# Editing an antibody Fv against an Mga helix-turn-helix domain-containing protein

The site on this Bacillota target, an Mga helix-turn-helix domain-containing protein, poses a mixed chemical problem. Its helices and loops put charged side chains beside hydrophobic patches and exposed backbone. A binder has to cover the greasy parts while finding partners for the polar groups it buries.

Target sequence: MQAQNFMRVEEVAQELGISKSHAYKVIHKLNAELREKGYLTISGRVNRNFFMEKFCYGKTGKED

Starting Fv: VH: QVQLVESGGVVVQPGGSLRLSCAASGFTFSDSHMHWVRQAPGKGLEWVSLILDIDNIKHYSDSVKGRFTISRDNSKNSLYLQMNSLRTEDTALYYCAKESDYDSNSITLDAWGQGTLVTVSS VL: QSVLTQPPSASGTPGQRVTISCSGSSANIGFFDVNWYQHLPGTAPKLLIYSNSSRASGVPDRFSGSKSGTSASLAISGLQSEDEADYYCAAVDNSDTYVFGGGTKLTVL

Structure prediction before any mutation:
Amino acid sequence: MQAQNFMRVEEVAQELGISKSHAYKVIHKLNAELREKGYLTISGRVNRNFFMEKFCYGKTGKED
Amino acid sequence: QVQLVESGGVVVQPGGSLRLSCAASGFTFSDSHMHWVRQAPGKGLEWVSLILDIDNIKHYSDSVKGRFTISRDNSKNSLYLQMNSLRTEDTALYYCAKESDYDSNSITLDAWGQGTLVTVSS
Amino acid sequence: QSVLTQPPSASGTPGQRVTISCSGSSANIGFFDVNWYQHLPGTAPKLLIYSNSSRASGVPDRFSGSKSGTSASLAISGLQSEDEADYYCAAVDNSDTYVFGGGTKLTVL
Repeated sequence: MQAQNFMRVEEVAQELGISKSHAYKVIHKLNAELREKGYLTISGRVNRNFFMEKFCYGKTGKED
Repeated sequence: QVQLVESGGVVVQPGGSLRLSCAASGFTFSDSHMHWVRQAPGKGLEWVSLILDIDNIKHYSDSVKGRFTISRDNSKNSLYLQMNSLRTEDTALYYCAKESDYDSNSITLDAWGQGTLVTVSS
Repeated sequence: QSVLTQPPSASGTPGQRVTISCSGSSANIGFFDVNWYQHLPGTAPKLLIYSNSSRASGVPDRFSGSKSGTSASLAISGLQSEDEADYYCAAVDNSDTYVFGGGTKLTVL
């Protein structure tokens, strides 16, 4: 059964090809959006499905 | 061998301040998220604070927010807890704990120190 | 205010199976994985179970954990006198904090 619903900073950095420091900033921004929508988060990690959704090009309202 | 050694616990008066230290060895401290957990006499474990592997991402329980500050010095493999405006209910054995890196759907404290006793009394 | 509720005590005789419950909410164990810690008096707490049901290194297979909905359970089969300890469930609570249950004192009779 899939047990890894959250991505740690190292995985985010690897997926985006960015530094760990930059990956923490990305995670913070995504989690702020999730919290504003009423979702639960873990600081320093990000929900995998939300991360994957946000990196689809062509969506209006794309962050940054 | 992972080892966490807390120090600095003493008797202090209400309203006073105290700084706790935790010396870490046996693992890569700079890659680990760290926690403080306390146990008041006759009570259960209470989570106090966490700090991620970088010194600017910190969280606190409501019972200590605004009074306690967690910090770290990765060059010294050390974790700190600055406790200000101490109250009698802060009397407890304070544990330093290391967060695991092998799971992602929770916070797991896989190594603990033996604790340092803080007594807040007149 | 999100509290993980455990019975304050439990008991059994050697060889028996004992379970310790942990009840929470959708803001903690209903969403995040549950961990269990063993605390023997005079020693540091010790991780027992993580990720709901995974045993930490060195933990005998007579310890097992499970979760269903907002409830979790620690089971100890083949109870031994050295299992006499305090047991705590724990989870992330409401995103940025961690919470322990109130603890269960297990007595081996």

All structures and outcomes here come from computation, with no binding measured. Binder residues are marked VH or VL and numbered sequentially along each chain.

## Design 1: VL D93Y

VL D93, in CDR-L3, has no lasting contact with the target. Against the starting Fv, D93Y is predicted to bind better, and it becomes the working design.

The tyrosine makes no lasting contact either, and VH S104 loses its hydrogen bond to target Q4. The contacts do not explain the gain.

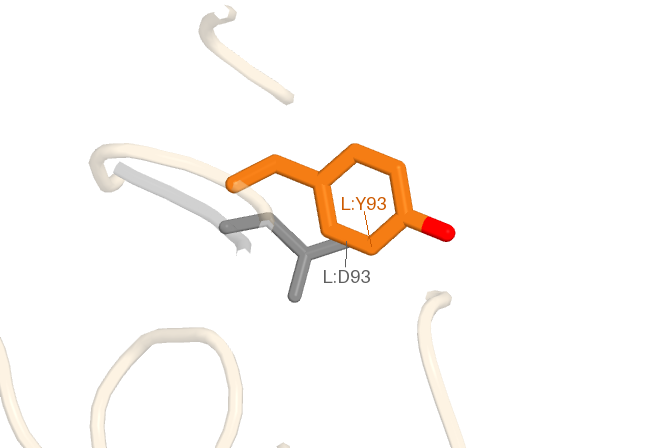
VL D93Y, old side chain gray and new orange; target residues, blue in other close-ups, are too distant to appear. Dashes in these pictures mark polar contacts in a single prediction; a bond that most other predictions lack is treated as absent in the text.

## Design 2: VH N105I and VL F32Y

VH N105, in CDR-H3, hydrogen-bonds to the backbone of target Q4 and F6. VL F32, in CDR-L1, lies against target F6, L40, T41 and I42. The predicted effect on binding is very unfavorable, so the pair is dropped.

The complex cannot be modelled reliably. Isoleucine cannot make the amide's hydrogen bonds, which may matter, but this design does not separate the edits.

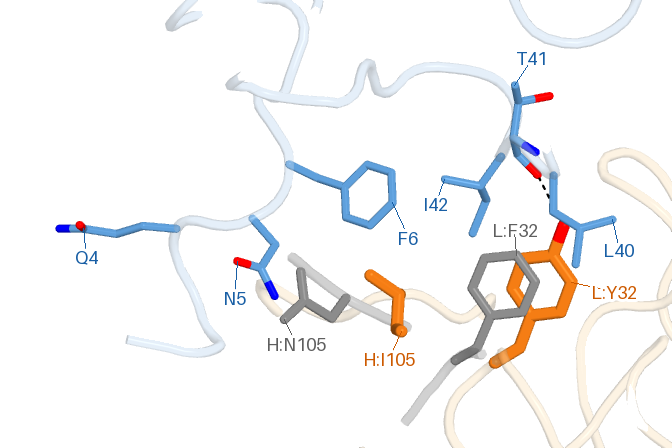
VL F32Y and VH N105I with target Q4, N5, F6 and L40 to I42.

## Design 3: VH D53W and VH D101E

VH D53, in CDR-H2, forms a salt bridge with target K20 and a hydrogen bond to Y24, close to the like-charged E10. VH D101, in CDR-H3, grazes target R8. Next to the working design, this variant is predicted to bind far worse and is discarded.

Tryptophan rests against target K20, S21 and Y24, while glutamate still only grazes R8. Trading polar interactions for bulk at VH 53 is the likelier cost.

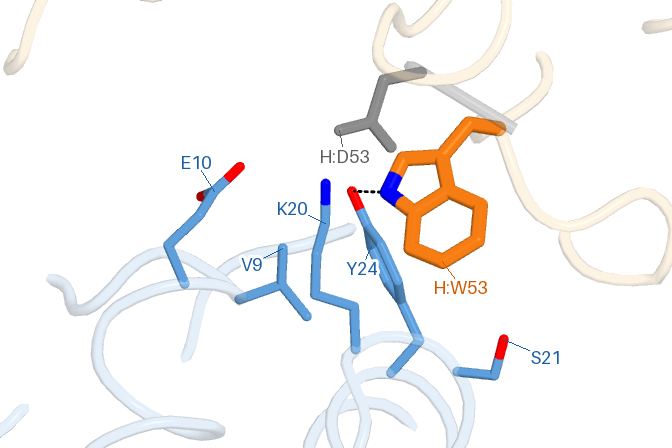
VH D53W with target E10, K20, S21 and Y24.

## Design 4: VH N105E and VL F31V

VH N105 bonds to the target backbone at Q4 and F6, and VL F31 covers target F6 and L40. The prediction for this pair is that binding is sharply down, so neither edit stays.

Glutamate bonds to the backbone of target N5 instead. Valine reaches only target L40, and VL F32 also loses F6. Uncovering that ring plausibly adds to any cost of the new charge.

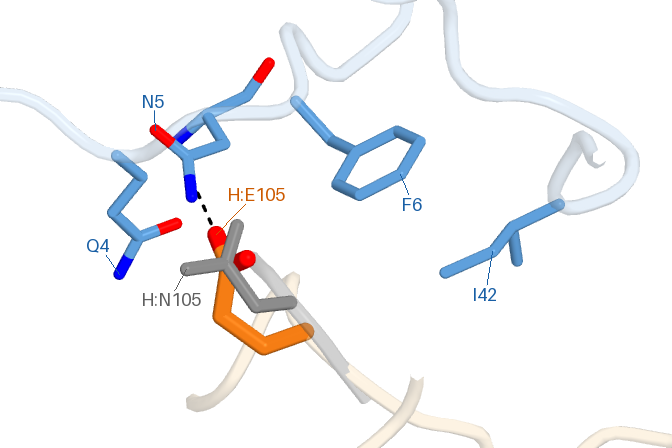
VH N105E with target Q4, N5, F6 and I42.

## Design 5: VH D101A and VH D103G

VH D101 grazes target R8, while VH D103 bonds to it through its own backbone. With both edits made, predicted binding is about the same, and the working design is unchanged.

The backbone of VH 101 to 103 now bonds to target R8, although the bonds from VH S100 to R8 and VH N105 to target F6 disappear. Backbone contacts need no carboxylate, which may explain the tolerance.

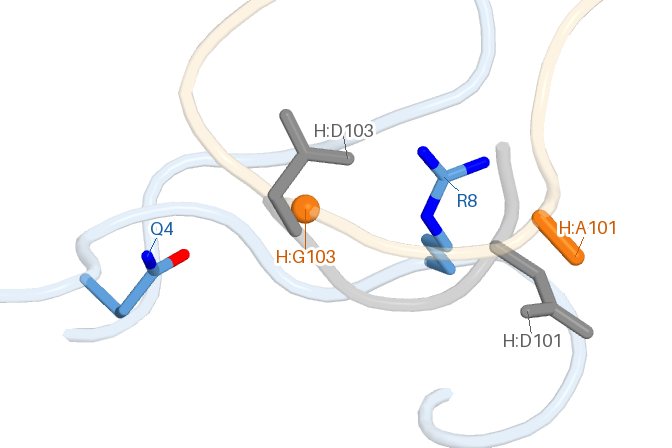
VH D103G and D101A with target Q4 and R8.

## Design 6: VH Y102L and VL F32Y

VH Y102 has no persistent target contact, and VL F32 lies against target F6 and L40 to I42. Edited this way, the Fv is expected to bind more strongly. Both edits join the working design.

Leucine also stays off the target. The new tyrosine gives up target F6 but adds a hydrogen bond to the T41 backbone, a plausible source of the gain, though Y102L may contribute. This also casts suspicion on N105I in design 2.

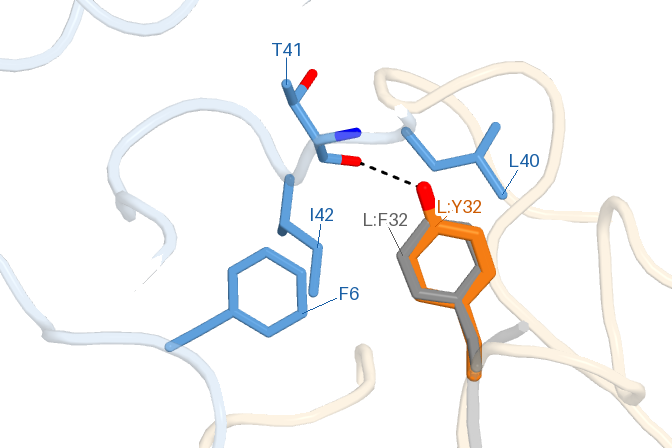
VL F32Y with target F6, L40, T41 and I42.

## Design 7: VH L52Y

VH L52, in CDR-H2, leans on target Y24. Compared with the working design, L52Y gives far worse predicted binding and is dropped.

Tyrosine keeps that contact and adds hydrogen bonds to target S43 and G44, so the contacts alone do not explain the loss. Burying the hydroxyl may cost more than those bonds repay.

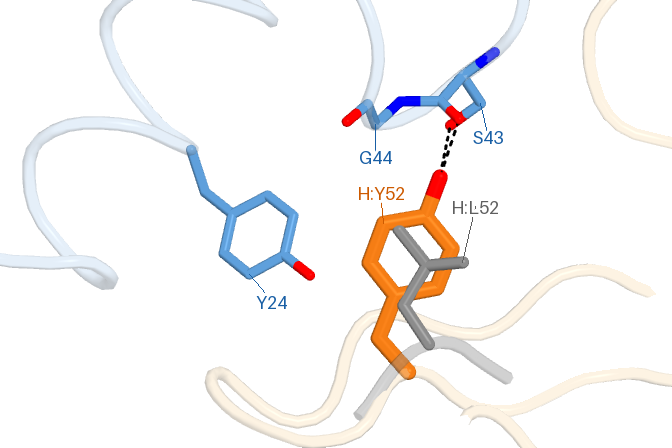
VH L52Y with target Y24, S43 and G44.

## Design 8: VH L52I and VH S104F

VH L52 touches target Y24, and VH S104, in CDR-H3, hydrogen-bonds with target Q4, F6 and R45. The pair is computed to be highly unfavorable and is not kept.

Isoleucine retains target Y24 and reaches S43. Phenylalanine lies against target Q4 and R8 without serine's bonds, and VH D53 loses its salt bridge to K20. The large ring may shift the whole interface, though neither edit is isolated.

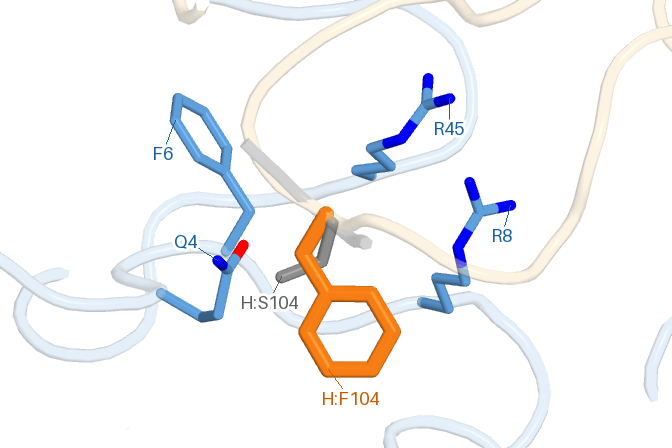
VH S104F with target Q4, F6, R8 and R45.

## Design 9: VH D103L

VH D103 holds target R8 through a backbone hydrogen bond. Next to the working design, the leucine variant is predicted to bind far worse, so aspartate stays.

No dependable binding geometry emerges. Since glycine is tolerated in design 5, hydrophobic bulk or an altered loop shape seems a likelier cause than lost charge alone.

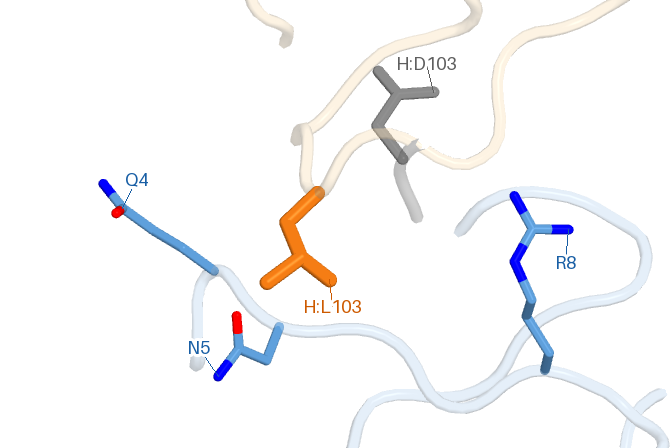
VH D103L with target Q4, N5 and R8.

## Design 10: VH L52D and VH D53S

Both old residues contact target Y24, and VH D53 also pairs with target K20. The call here is a steep fall in predicted binding, and the pair is set aside.

Both replacements still contact target Y24, but the salt bridge is gone. That loss, or placing a carboxylate at a hydrophobic position, probably outweighs any relief from repulsion between VH 53 and target E10.

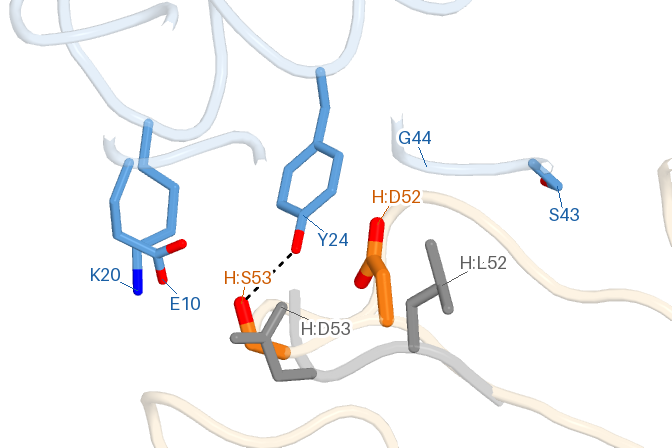
VH D53S and L52D with target E10, K20, Y24, S43 and G44.

## Design 11: VH E99R

VH E99, in CDR-H3, forms a salt bridge with target R45. Once the charge is reversed, the modelled interaction is severely undermined, so glutamate stays.

Arginine bonds to the backbone of target S43 but sits near R45, and VH S104 and N105 lose bonds to the target backbone. Turning attraction into repulsion likely unsettles the loop.

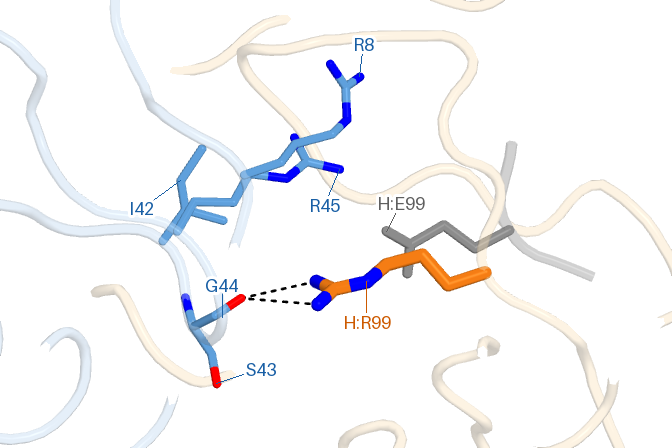
VH E99R with target R8 and I42 to R45.

## Design 12: VH L52F and VL D33P

VH L52 leans on target Y24, while VL D33, in CDR-L1, skims target Q2. With these edits the Fv is expected to bind about as strongly, and the working design stands.

Phenylalanine spans target Y24, S43 and G44. Proline makes no stable contact, and VL Y32 loses target L40. A ring apparently fits at VH 52, which points to the hydroxyl as the trouble in design 7, unless the proline is compensating.

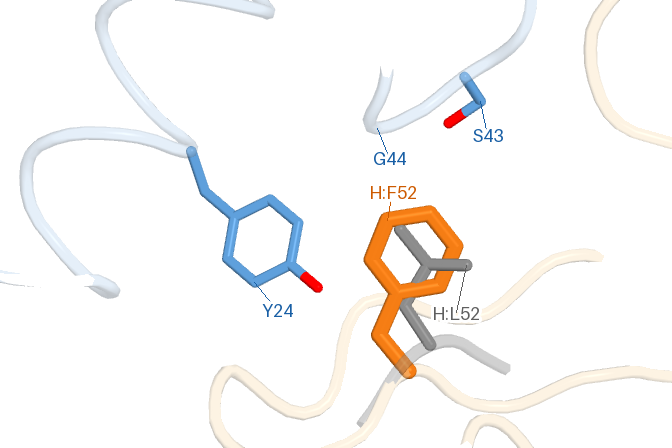
VH L52F with target Y24, S43 and G44.

## Design 13: VH I54G and VL V92I

VH I54, in CDR-H2, rests on target Y24, and VL V92, in CDR-L3, has no regular target contact. Against the working design, predicted binding is better, and both edits are carried forward.

Glycine hardly reaches target Y24, while the longer VL I92 now meets target I42. VH S104 loses its bond to the target F6 backbone. Added hydrophobic contact, a more flexible CDR-H2, or both could account for the gain.

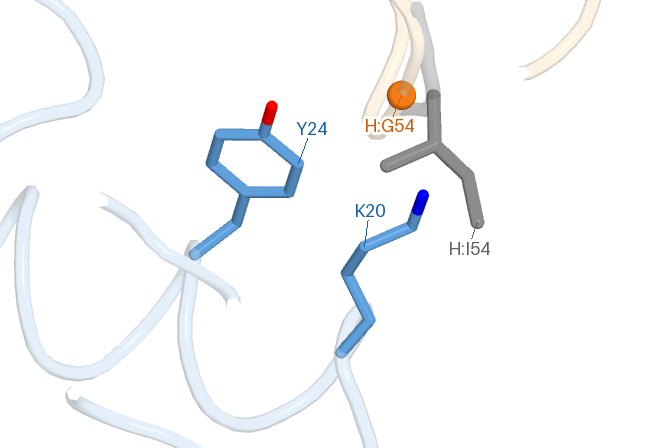
VH I54G with target K20 and Y24.

## Design 14: VH D53Y and VH D101K

VH D53 engages target K20 and Y24, and VH D101 brushes target R8. The predicted effect is unfavorable, so neither edit is kept.

Tyrosine hydrogen-bonds to target E10 and lysine forms a salt bridge with it, but VH 53 no longer pairs with target K20. Every replacement tried there loses that bridge, suggesting it matters, although each comes with another edit.

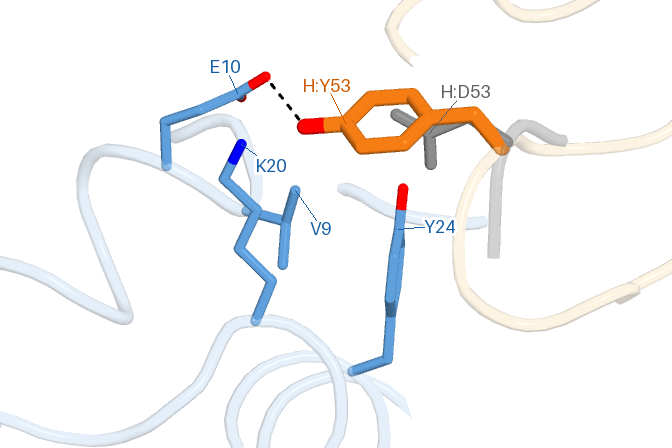
VH D53Y with target V9, E10, K20 and Y24.

## Design 15: VH N105E

In the current working design, VH N105 only lightly contacts target A3 to F6, I42 and R45. The glutamate variant is predicted to bind worse and is dropped.

It hydrogen-bonds to target N5 and lies against N5 and F6, so closer contact is not enough. Partly burying a charge without an opposite charge to pair with may be the cost.

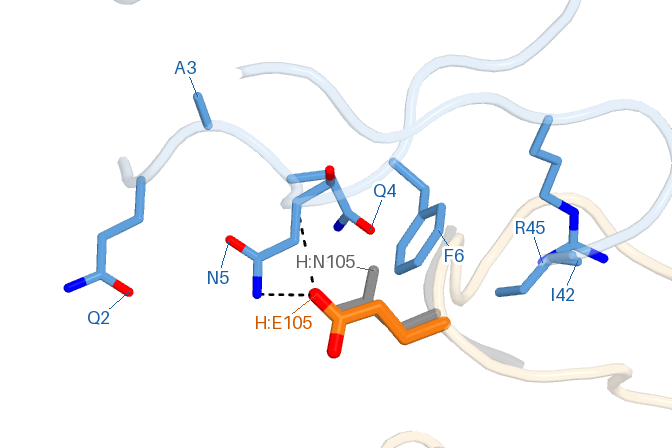
VH N105E with target Q2 to F6, I42 and R45.

## Design 16: VH S100E and VH D101Y

Both of these CDR-H3 residues only brush target R8. For this pair, predicted binding is down, and the working design stays.

Glutamate finds no steady partner, while tyrosine lies against target R8 and R45. The backbone bond of VH D103 switches from target R8 to R45, suggesting a less suitable loop placement.

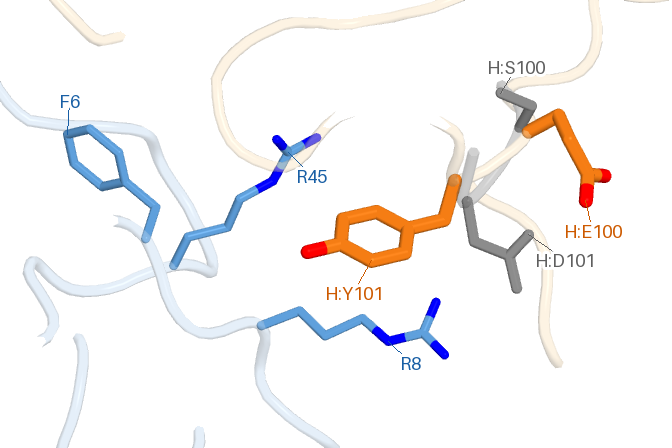
VH D101Y and S100E with target F6, R8 and R45.

## Design 17: VH H59K

VH H59, in CDR-H2, sits against target S43 and hydrogen-bonds to it. Once lysine replaces it, the computed interaction is weakened, so histidine stays.

Lysine scarcely reaches target S43. VL D96 picks up a bond to that serine, but VL S95 loses its backbone bond there. The compact ring probably holds this target loop better than a flexible chain does.

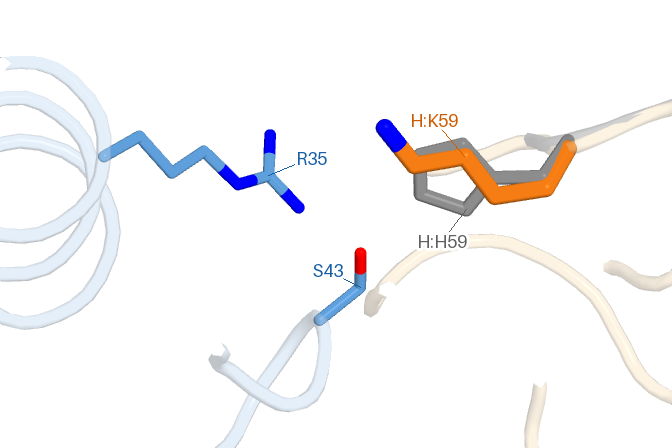
VH H59K with target R35 and S43.

## The final design

The best design overall is design 13, carrying VH I54G and Y102L with VL F32Y, V92I and D93Y. It is predicted to bind far better than the starting Fv, and its interface is modelled with confidence.

Final Fv: VH: QVQLVESGGVVVQPGGSLRLSCAASGFTFSDSHMHWVRQAPGKGLEWVSLILDGDNIKHYSDSVKGRFTISRDNSKNSLYLQMNSLRTEDTALYYCAKESDLDSNSITLDAWGQGTLVTVSS VL: QSVLTQPPSASGTPGQRVTISCSGSSANIGFYDVNWYQHLPGTAPKLLIYSNSSRASGVPDRFSGSKSGTSASLAISGLQSEDEADYYCAAIYNSDTYVFGGGTKLTVL

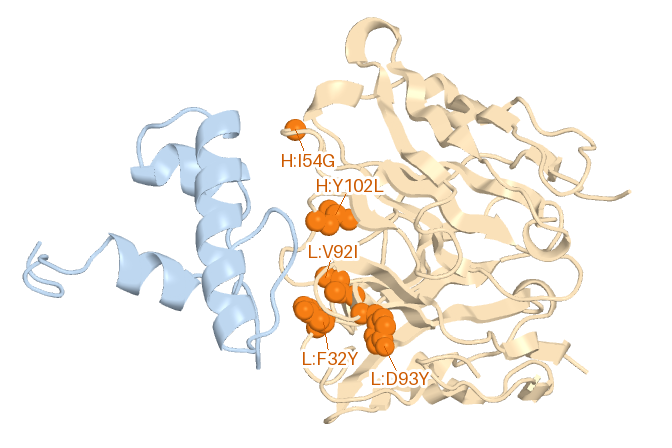
The final complex, with the target pale blue, the binder pale orange and side chains that differ from the start as orange spheres.

## What this target wants from a binder

The predictions favor acidic residues facing the target's basic ones. VH E99 against target R45 has the most direct support. In the final model, VH D31 and D53 also pair with target K20, and VH D103 with target R8.

They favor hydrophobic cover for target F6, L40 and I42, supplied by VL F31, Y32 and I92, and a nonpolar side chain such as leucine at VH 52 against target Y24. Hydrogen bonds from VL Y32, VL S95 and VH H59 hold the target loop at T41 and S43, while small, neutral polar residues suit VH 104 and 105.

The models argue against a positive charge at VH 99, tyrosine at VH 52, lysine at VH 59, leucine at VH 103 and glutamate at VH 105. Paired edits also caution against replacing VH D53, enlarging VH S104 or shrinking VL F31. Extra hydrogen bonds alone are a poor guide, since several designs gain them while predicted binding falls.